Engineer: A tryptophan set in a helix stands out at the site on our target, the Fe-S cluster assembly protein HesB from Paenibacillus. We start from a 66-residue minibinder.

The target sequence is: MNLAIMEINLGGAVMNLRITETAVSCLKQEWGFTDGDYIRVYVRYASGGSEAYALGILREKPENNDQIIQMSSGGFFIYMKQSDLWFLEERNLTIDAKGEDLLFLIE

The starting binder is: NRPKSMSKKYREALFGAIMKEHKNEVKNNPKAKQEIIEEREFYARHASSEQLKKFFEAIVKEVKKL

This is the structural model for those sequences.
């Protein structure tokens, strides 16, 4: 399994943000992302499931004043705002894919 | 060492980051204040732990002061 990995250090906690080659391929082939695109991972309301909220993605450039954690993979810039990191609760995030769908694994 | 909750230093750093973002949002669009309050109240109601619930309740309290 090939991974692009970034360490996040916030308040003395060390967490990893990871993305698999499968997820990079999915972003290119199924979601139409191309080189130079910004991909925001964010917290969204998850209706109809057992969870109140989940992670999602947006094609969105960060604003100049945004406090972000960013990595580069597959020609994209993948980021989270620091204000969304509460969702991870100091756990690691792996962005993977199955078919056309992204999988967000928090562990 | 896999905490089920956030450490104090992590919570404090994260609280600061969230409040900085919310202060800027309200400054730029005063209508955002009520939206932020409702969103963070929703997060508190659906929080997976008492620690996280209190965390969002504290954010709501501070946003109301803006």
């Amino acid at each position: 399994m090939n991974l692009a990995i970034m360490e996040i250090n916030l308040g003395g906690a060390v967490m990893n943000l990871r993305i698999t080659e499968t997820a990079v391929s999915c972003l290119k082939q199924e979601w139409g992302f191309t080189d130079g695109d910004y991909i925001r991972v964010y917290v969204r309301y998850a209706s109809g499931g057992s969870e109140a909220y989940a992670l999602g993605i947006l094609r969105e450039k960060p604003e100049n004043n945004d406090q972000i954690i960013q990595m580069s993979s597959g020609g994209f810039f993948i980021y989270m705002k620091q204000s969304d990191l509460w969702f991870l609760e100091e756990r690691n995030l792996t962005i993977d894919a199955k078919g056309e769908d992204l999988l967000f694994l928090i562990e | 060492n896999r905490p089920k909750s956030m450490s104090k230093k992590y919570r404090e750093a994260l609280f600061g980051a969230i409040m900085k973002e919310h202060k800027n949002e309200v400054k730029n669009n005063p209508k955002a204040k009520q939206e932020i309050i409702e969103e963070r109240e929703f997060y508190a109601r659906h929080a997976s732990s008492e620690q996280l619930k209190k965390f969002f309740e504290a954010i709501v309290k501070e946003v109301k002061k803006l």

Analyst: Every structure and binding outcome here is a computational prediction, not a measurement. The starting binder cannot be placed reliably on the target.

Engineer: With that as the working design, what does R40K in binder helix 2 do?

Analyst: It ranks about the same, so R40 stays. The substitution keeps a long, positive side chain, and neither version has a dependable position on the target.

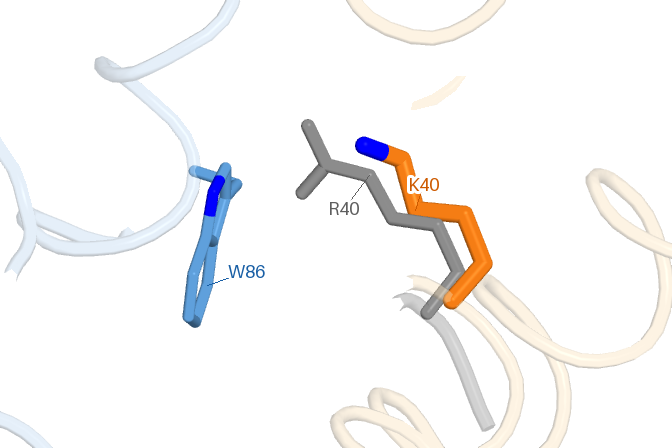
Binder substitution R40K is shown with target W86, with the old side chain gray, the new one orange and the target residue blue. These views use one predicted model apiece and draw its polar contacts as dashes; the description keeps to bonds found in a majority of the models.

Engineer: What about F56A, in binder helix 3?

Analyst: That is predicted to impair binding, and we drop it. Alanine removes an aromatic ring, but with both placements uncertain, no contact explains the loss.

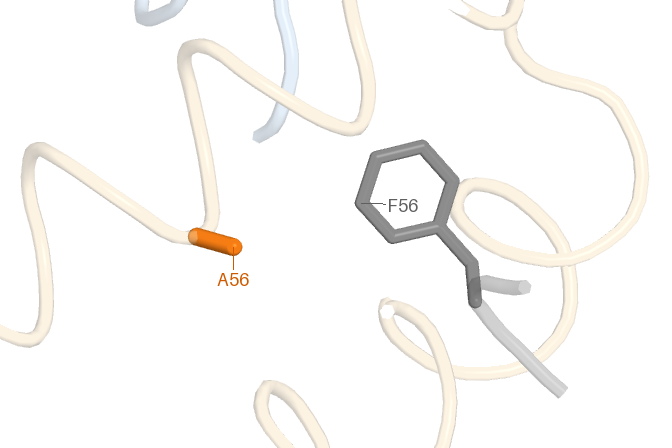
Binder substitution F56A is shown with the old binder laid onto the new pose.

Engineer: And F56Y, at the same position?

Analyst: It ranks lower, so F56 remains. Tyrosine keeps the ring and adds a hydroxyl. With the alanine result, that may suggest a preference for nonpolar bulk, though the complex is still unsettled.

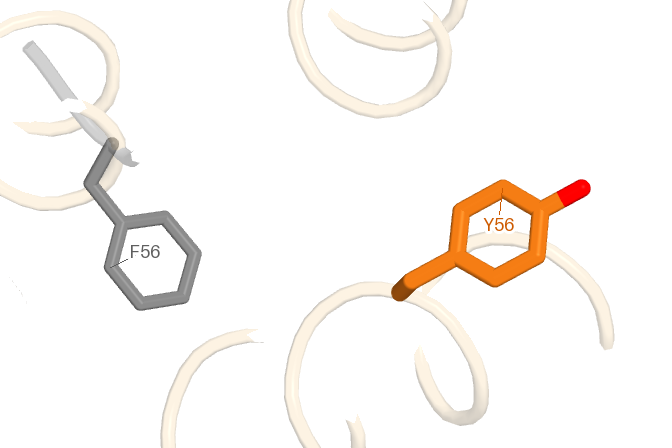
Binder substitution F56Y is shown with the old binder overlaid on the new pose.

Engineer: How does P3A fare, in the loop at the binder's N-terminus?

Analyst: Predicted binding is essentially unchanged, and we keep P3. Replacing proline frees the backbone, but the binder still finds no definite place to sit.

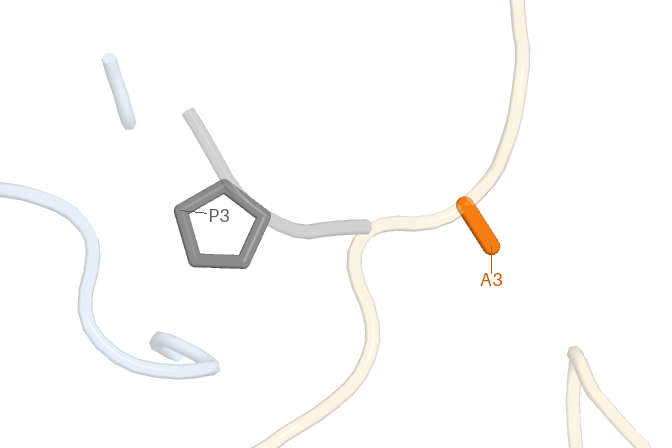
Binder substitution P3A appears with the old binder laid onto the new pose.

Engineer: What happens with H46F, in binder helix 2?

Analyst: The variant ranks about level with the working design and is not adopted. A polar ring becomes a hydrophobic one, with the interface as uncertain as before.

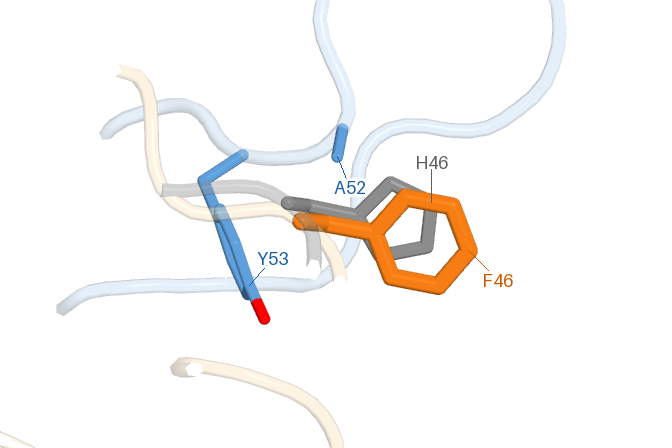
Binder substitution H46F is shown with target A52 and Y53.

Engineer: What does E21R do in binder helix 1?

Analyst: It is predicted to diminish binding, so E21 stays. The charge flips from negative to positive, but neither model is reliable enough to show which target residues would feel it.

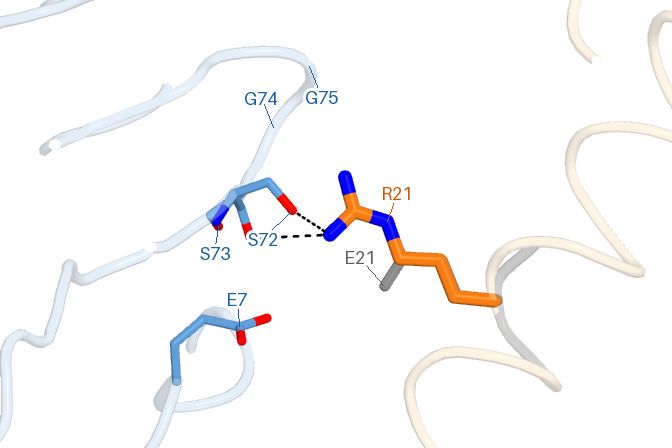
Binder substitution E21R is shown with target E7 and S72 through G75, with the old binder laid onto the new pose.

Engineer: And I18T, also in helix 1?

Analyst: This is predicted to improve binding greatly, and it becomes the working design. With isoleucine the binder has no settled placement; with threonine it has one, and T18 rests against target S83. Both side chains branch close to the backbone, but threonine is smaller and carries a hydroxyl. It plausibly suits a small polar serine better, although the modelled contact is packing and not a hydrogen bond.

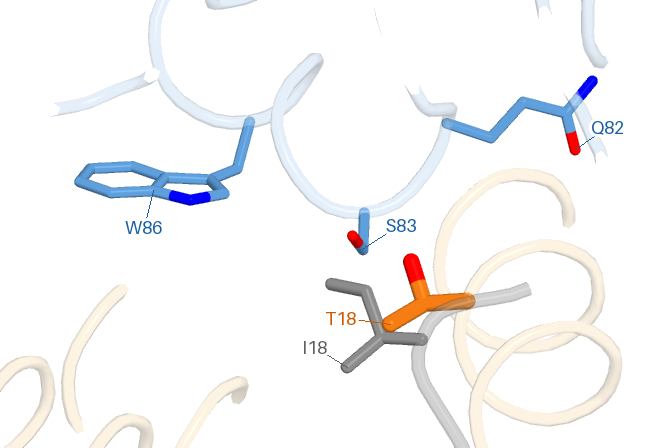
Binder substitution I18T is shown with target Q82, S83 and W86.

Engineer: What about H22A, one turn further along that helix?

Analyst: It ranks far lower and is discarded. Binder H22 only grazes target S83, yet with alanine the whole placement becomes uncertain. So light a contact hardly explains so large a loss; perhaps the ring also supports the binder's local shape.

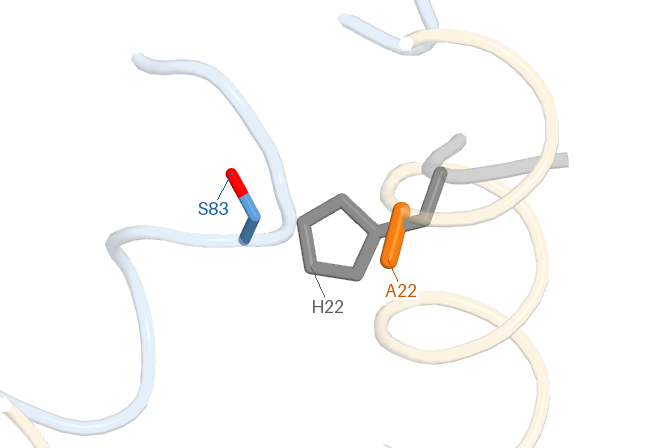
Binder substitution H22A is shown with target S83, with the variant laid onto the earlier design's pose.

Engineer: How does A13S do, earlier in binder helix 1?

Analyst: It is predicted to impair binding severely, so we keep alanine. Either side chain lies against target L10, but in the variant the neighbouring binder L14 loses its contact with target L85. A hydroxyl is probably a poor partner for leucine's hydrocarbon surface, and it may nudge the helix out of position.

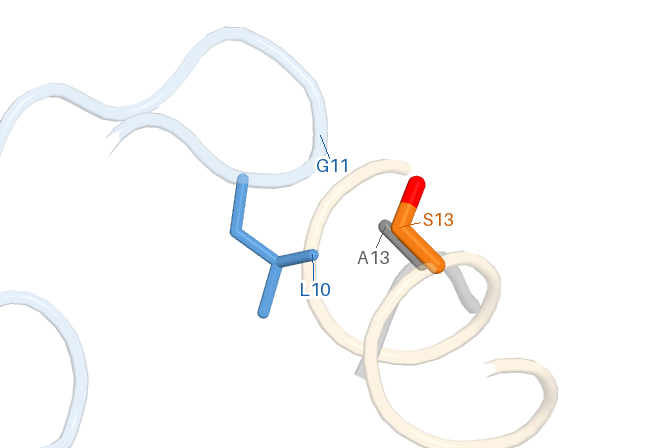
Binder substitution A13S is shown with target L10 and G11.

Engineer: Back at binder position 22, what does H22F give?

Analyst: It is predicted to boost binding, and the working design becomes I18T+H22F. Where histidine just brushes target S83, phenylalanine packs against it. I infer that the larger ring fills the space beside that serine more fully, which also fits the poor showing of alanine.

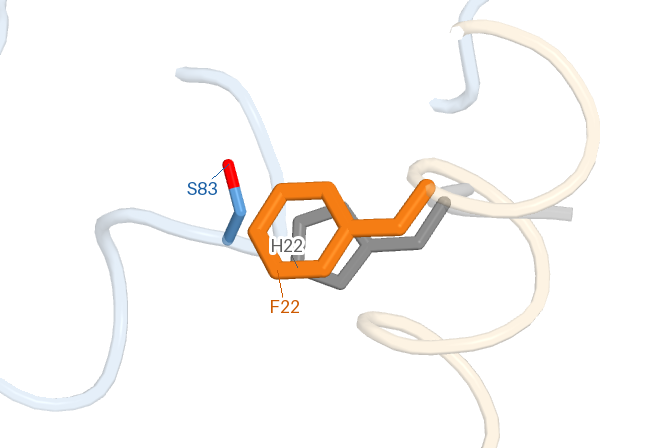
Binder substitution H22F is shown with target S83.

Engineer: What about Y10R, in binder helix 1?

Analyst: That ranks lower, and Y10 stays. The tyrosine nestles among target L10, A13, M15 and E90. Arginine loses target A13 but keeps the rest and hydrogen-bonds to the backbone of target E89, while the backbone of binder M6 also gains a hydrogen bond to E89. The new polar contacts apparently do not make up for an aromatic ring in a largely hydrophobic patch.

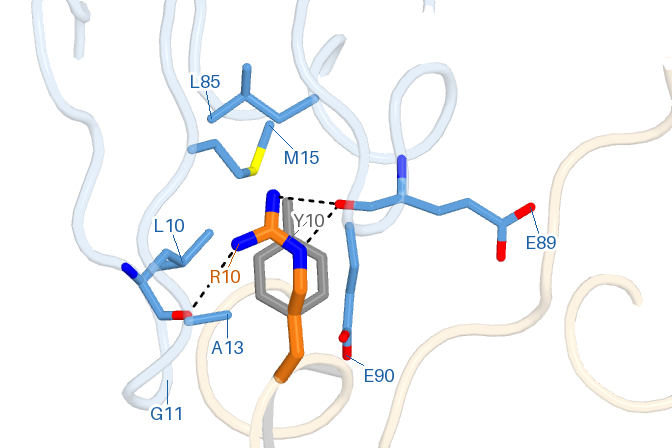
Binder substitution Y10R is shown with target residues including L10, A13, M15, E89 and E90.

Engineer: And L14V, in the same helix?

Analyst: Valine is predicted to diminish binding, so leucine is retained. Binder L14 spans target L10, L85 and W86, whereas the shorter valine reaches only W86. Binder M6 gains contact with W86, and Y10 gains hydrogen bonds to the backbone of target G11 and L85, but binder E21 and R40 lose theirs to the backbone of target S83. Leucine's reach seems to keep the binder seated across the site.

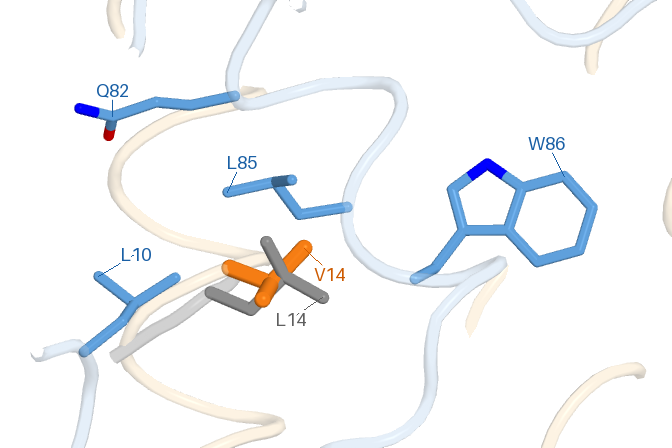
Binder substitution L14V is shown with target L10, Q82, L85 and W86.

Engineer: How does F22N compare with the working design?

Analyst: It ranks lower and is set aside. Asparagine makes no lasting target contact where phenylalanine meets S83. Nearby, binder E21 loses its packing with target K81 and its hydrogen bond to the S83 backbone, and binder E25 loses a salt bridge to K81. At the other end, binder K4 picks up target R91, and binder K9 touches target G12 and bonds to its backbone. The ring may help hold its end of helix 1 against the target.

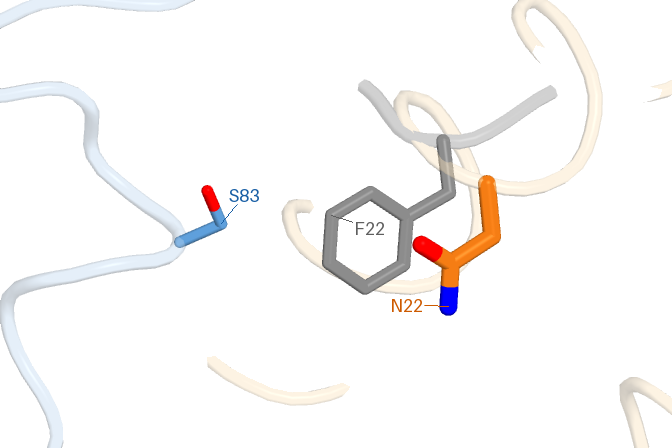
Binder substitution F22N is shown with target S83.

Engineer: What does R40W do, in binder helix 2?

Analyst: It ranks higher, making I18T+H22F+R40W the working design. Arginine's hydrogen bond to the backbone of target S83 gives way to tryptophan packing against target S83 and W86. Binder E21 also gains a salt bridge with target K81, and binder L52 now meets target E89. A broad aromatic face probably complements W86 better than a flexible, charged chain does. The earlier lysine offers no such face, though that comparison predates a settled interface.

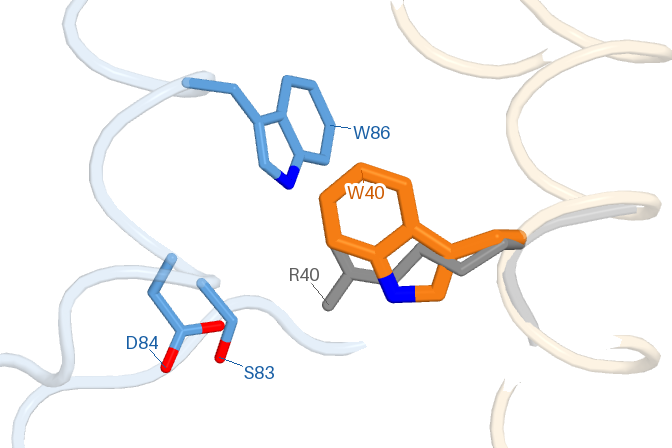
Binder substitution R40W is shown with target S83, D84 and W86.

Engineer: What about N24Q, in binder helix 1?

Analyst: It is predicted to impair binding sharply, so N24 stays. The asparagine has no persistent contact with the target, yet lengthening it by a methylene leaves the binder without a reliable placement. The contacts do not explain this.

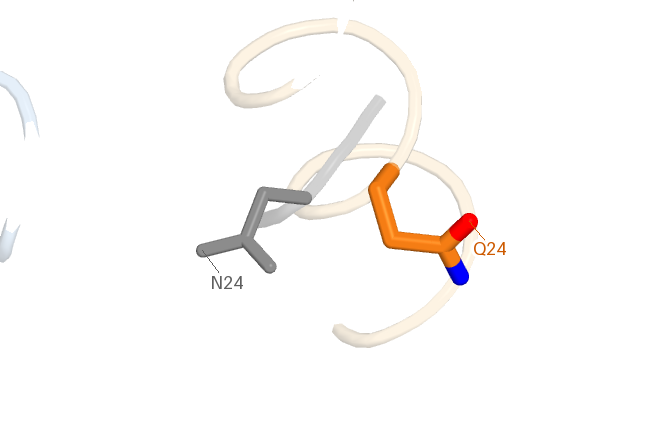
Binder substitution N24Q is shown with the variant laid onto the earlier design's pose.

Engineer: And E21K, a turn back along the helix?

Analyst: The variant ranks far lower, and we keep glutamate. Binder E21 lies against target K81 and S83, forms a salt bridge with K81, and hydrogen-bonds to the S83 side chain and the backbone of Q82 and S83. With lysine, no dependable complex emerges. A positive side chain would likely repel K81 and cannot accept those hydrogen bonds, which is also consistent with E21R.

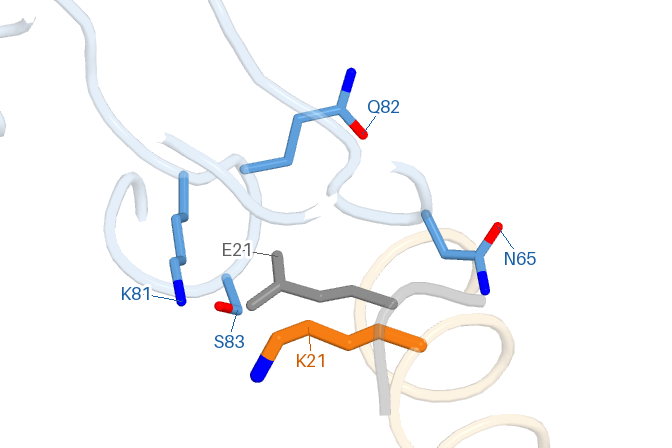
Binder substitution E21K is shown with target N65, K81, Q82 and S83.

Engineer: How does F22L fare, at the neighbouring position?

Analyst: Leucine is predicted to diminish binding, so F22 remains. The contact with target S83 disappears and nothing steady replaces it. Hydrophobicity alone seems insufficient: of the residues tried here, only those with flat rings reach S83.

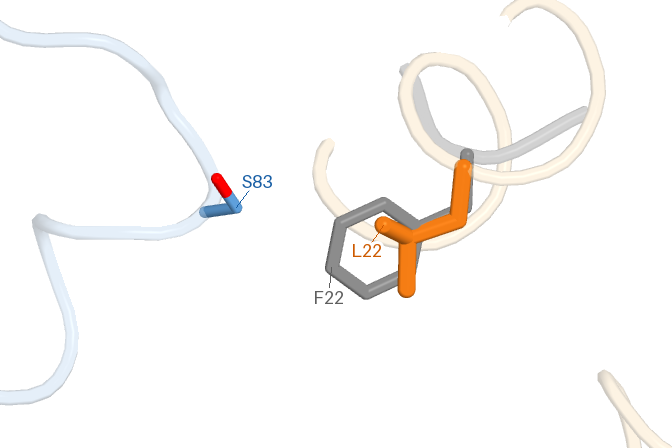
Binder substitution F22L is shown with target S83.

Engineer: Which design comes out best overall?

Analyst: I18T+H22F+R40W, which ranks far higher than the start and has a confidently predicted interface.

Its sequence is: NRPKSMSKKYREALFGATMKEFKNEVKNNPKAKQEIIEEWEFYARHASSEQLKKFFEAIVKEVKKL

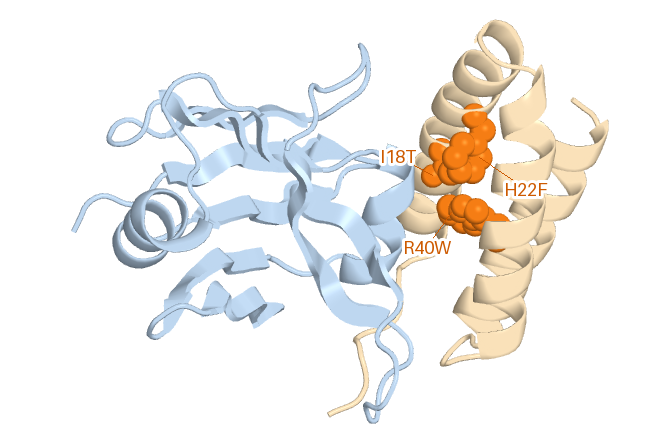
The whole final complex is shown with the target pale blue, the binder pale orange and the side chains that differ from the start as orange spheres.

Engineer: So what does this target want from a binder?

Analyst: The predictions favor a helix that matches a hydrophobic patch and the polar stretch beside it. Against target L10, A13, M15, L85 and W86, they favor an aromatic residue at binder position 10, a small nonpolar one at 13 and leucine's reach at 14. Against target K81 through S83, they favor threonine at 18, a negative hydrogen-bond acceptor at 21 and a phenyl ring at 22.

From the other helices, they favor aromatic cover for target W86, supplied by binder W40 together with Y43 and F56. Binder F42 also lies against target Y45 and Y53, while binder M6 and L52 meet target E89, though no variant tests positions 6, 42, 43 or 52.

They disfavor a positive charge at binder position 21, arginine at 10, serine at 13, valine at 14 and loss of the ring at 22, even when new contacts appear elsewhere. They also favor keeping F56 and N24, for reasons those variants leave unclear.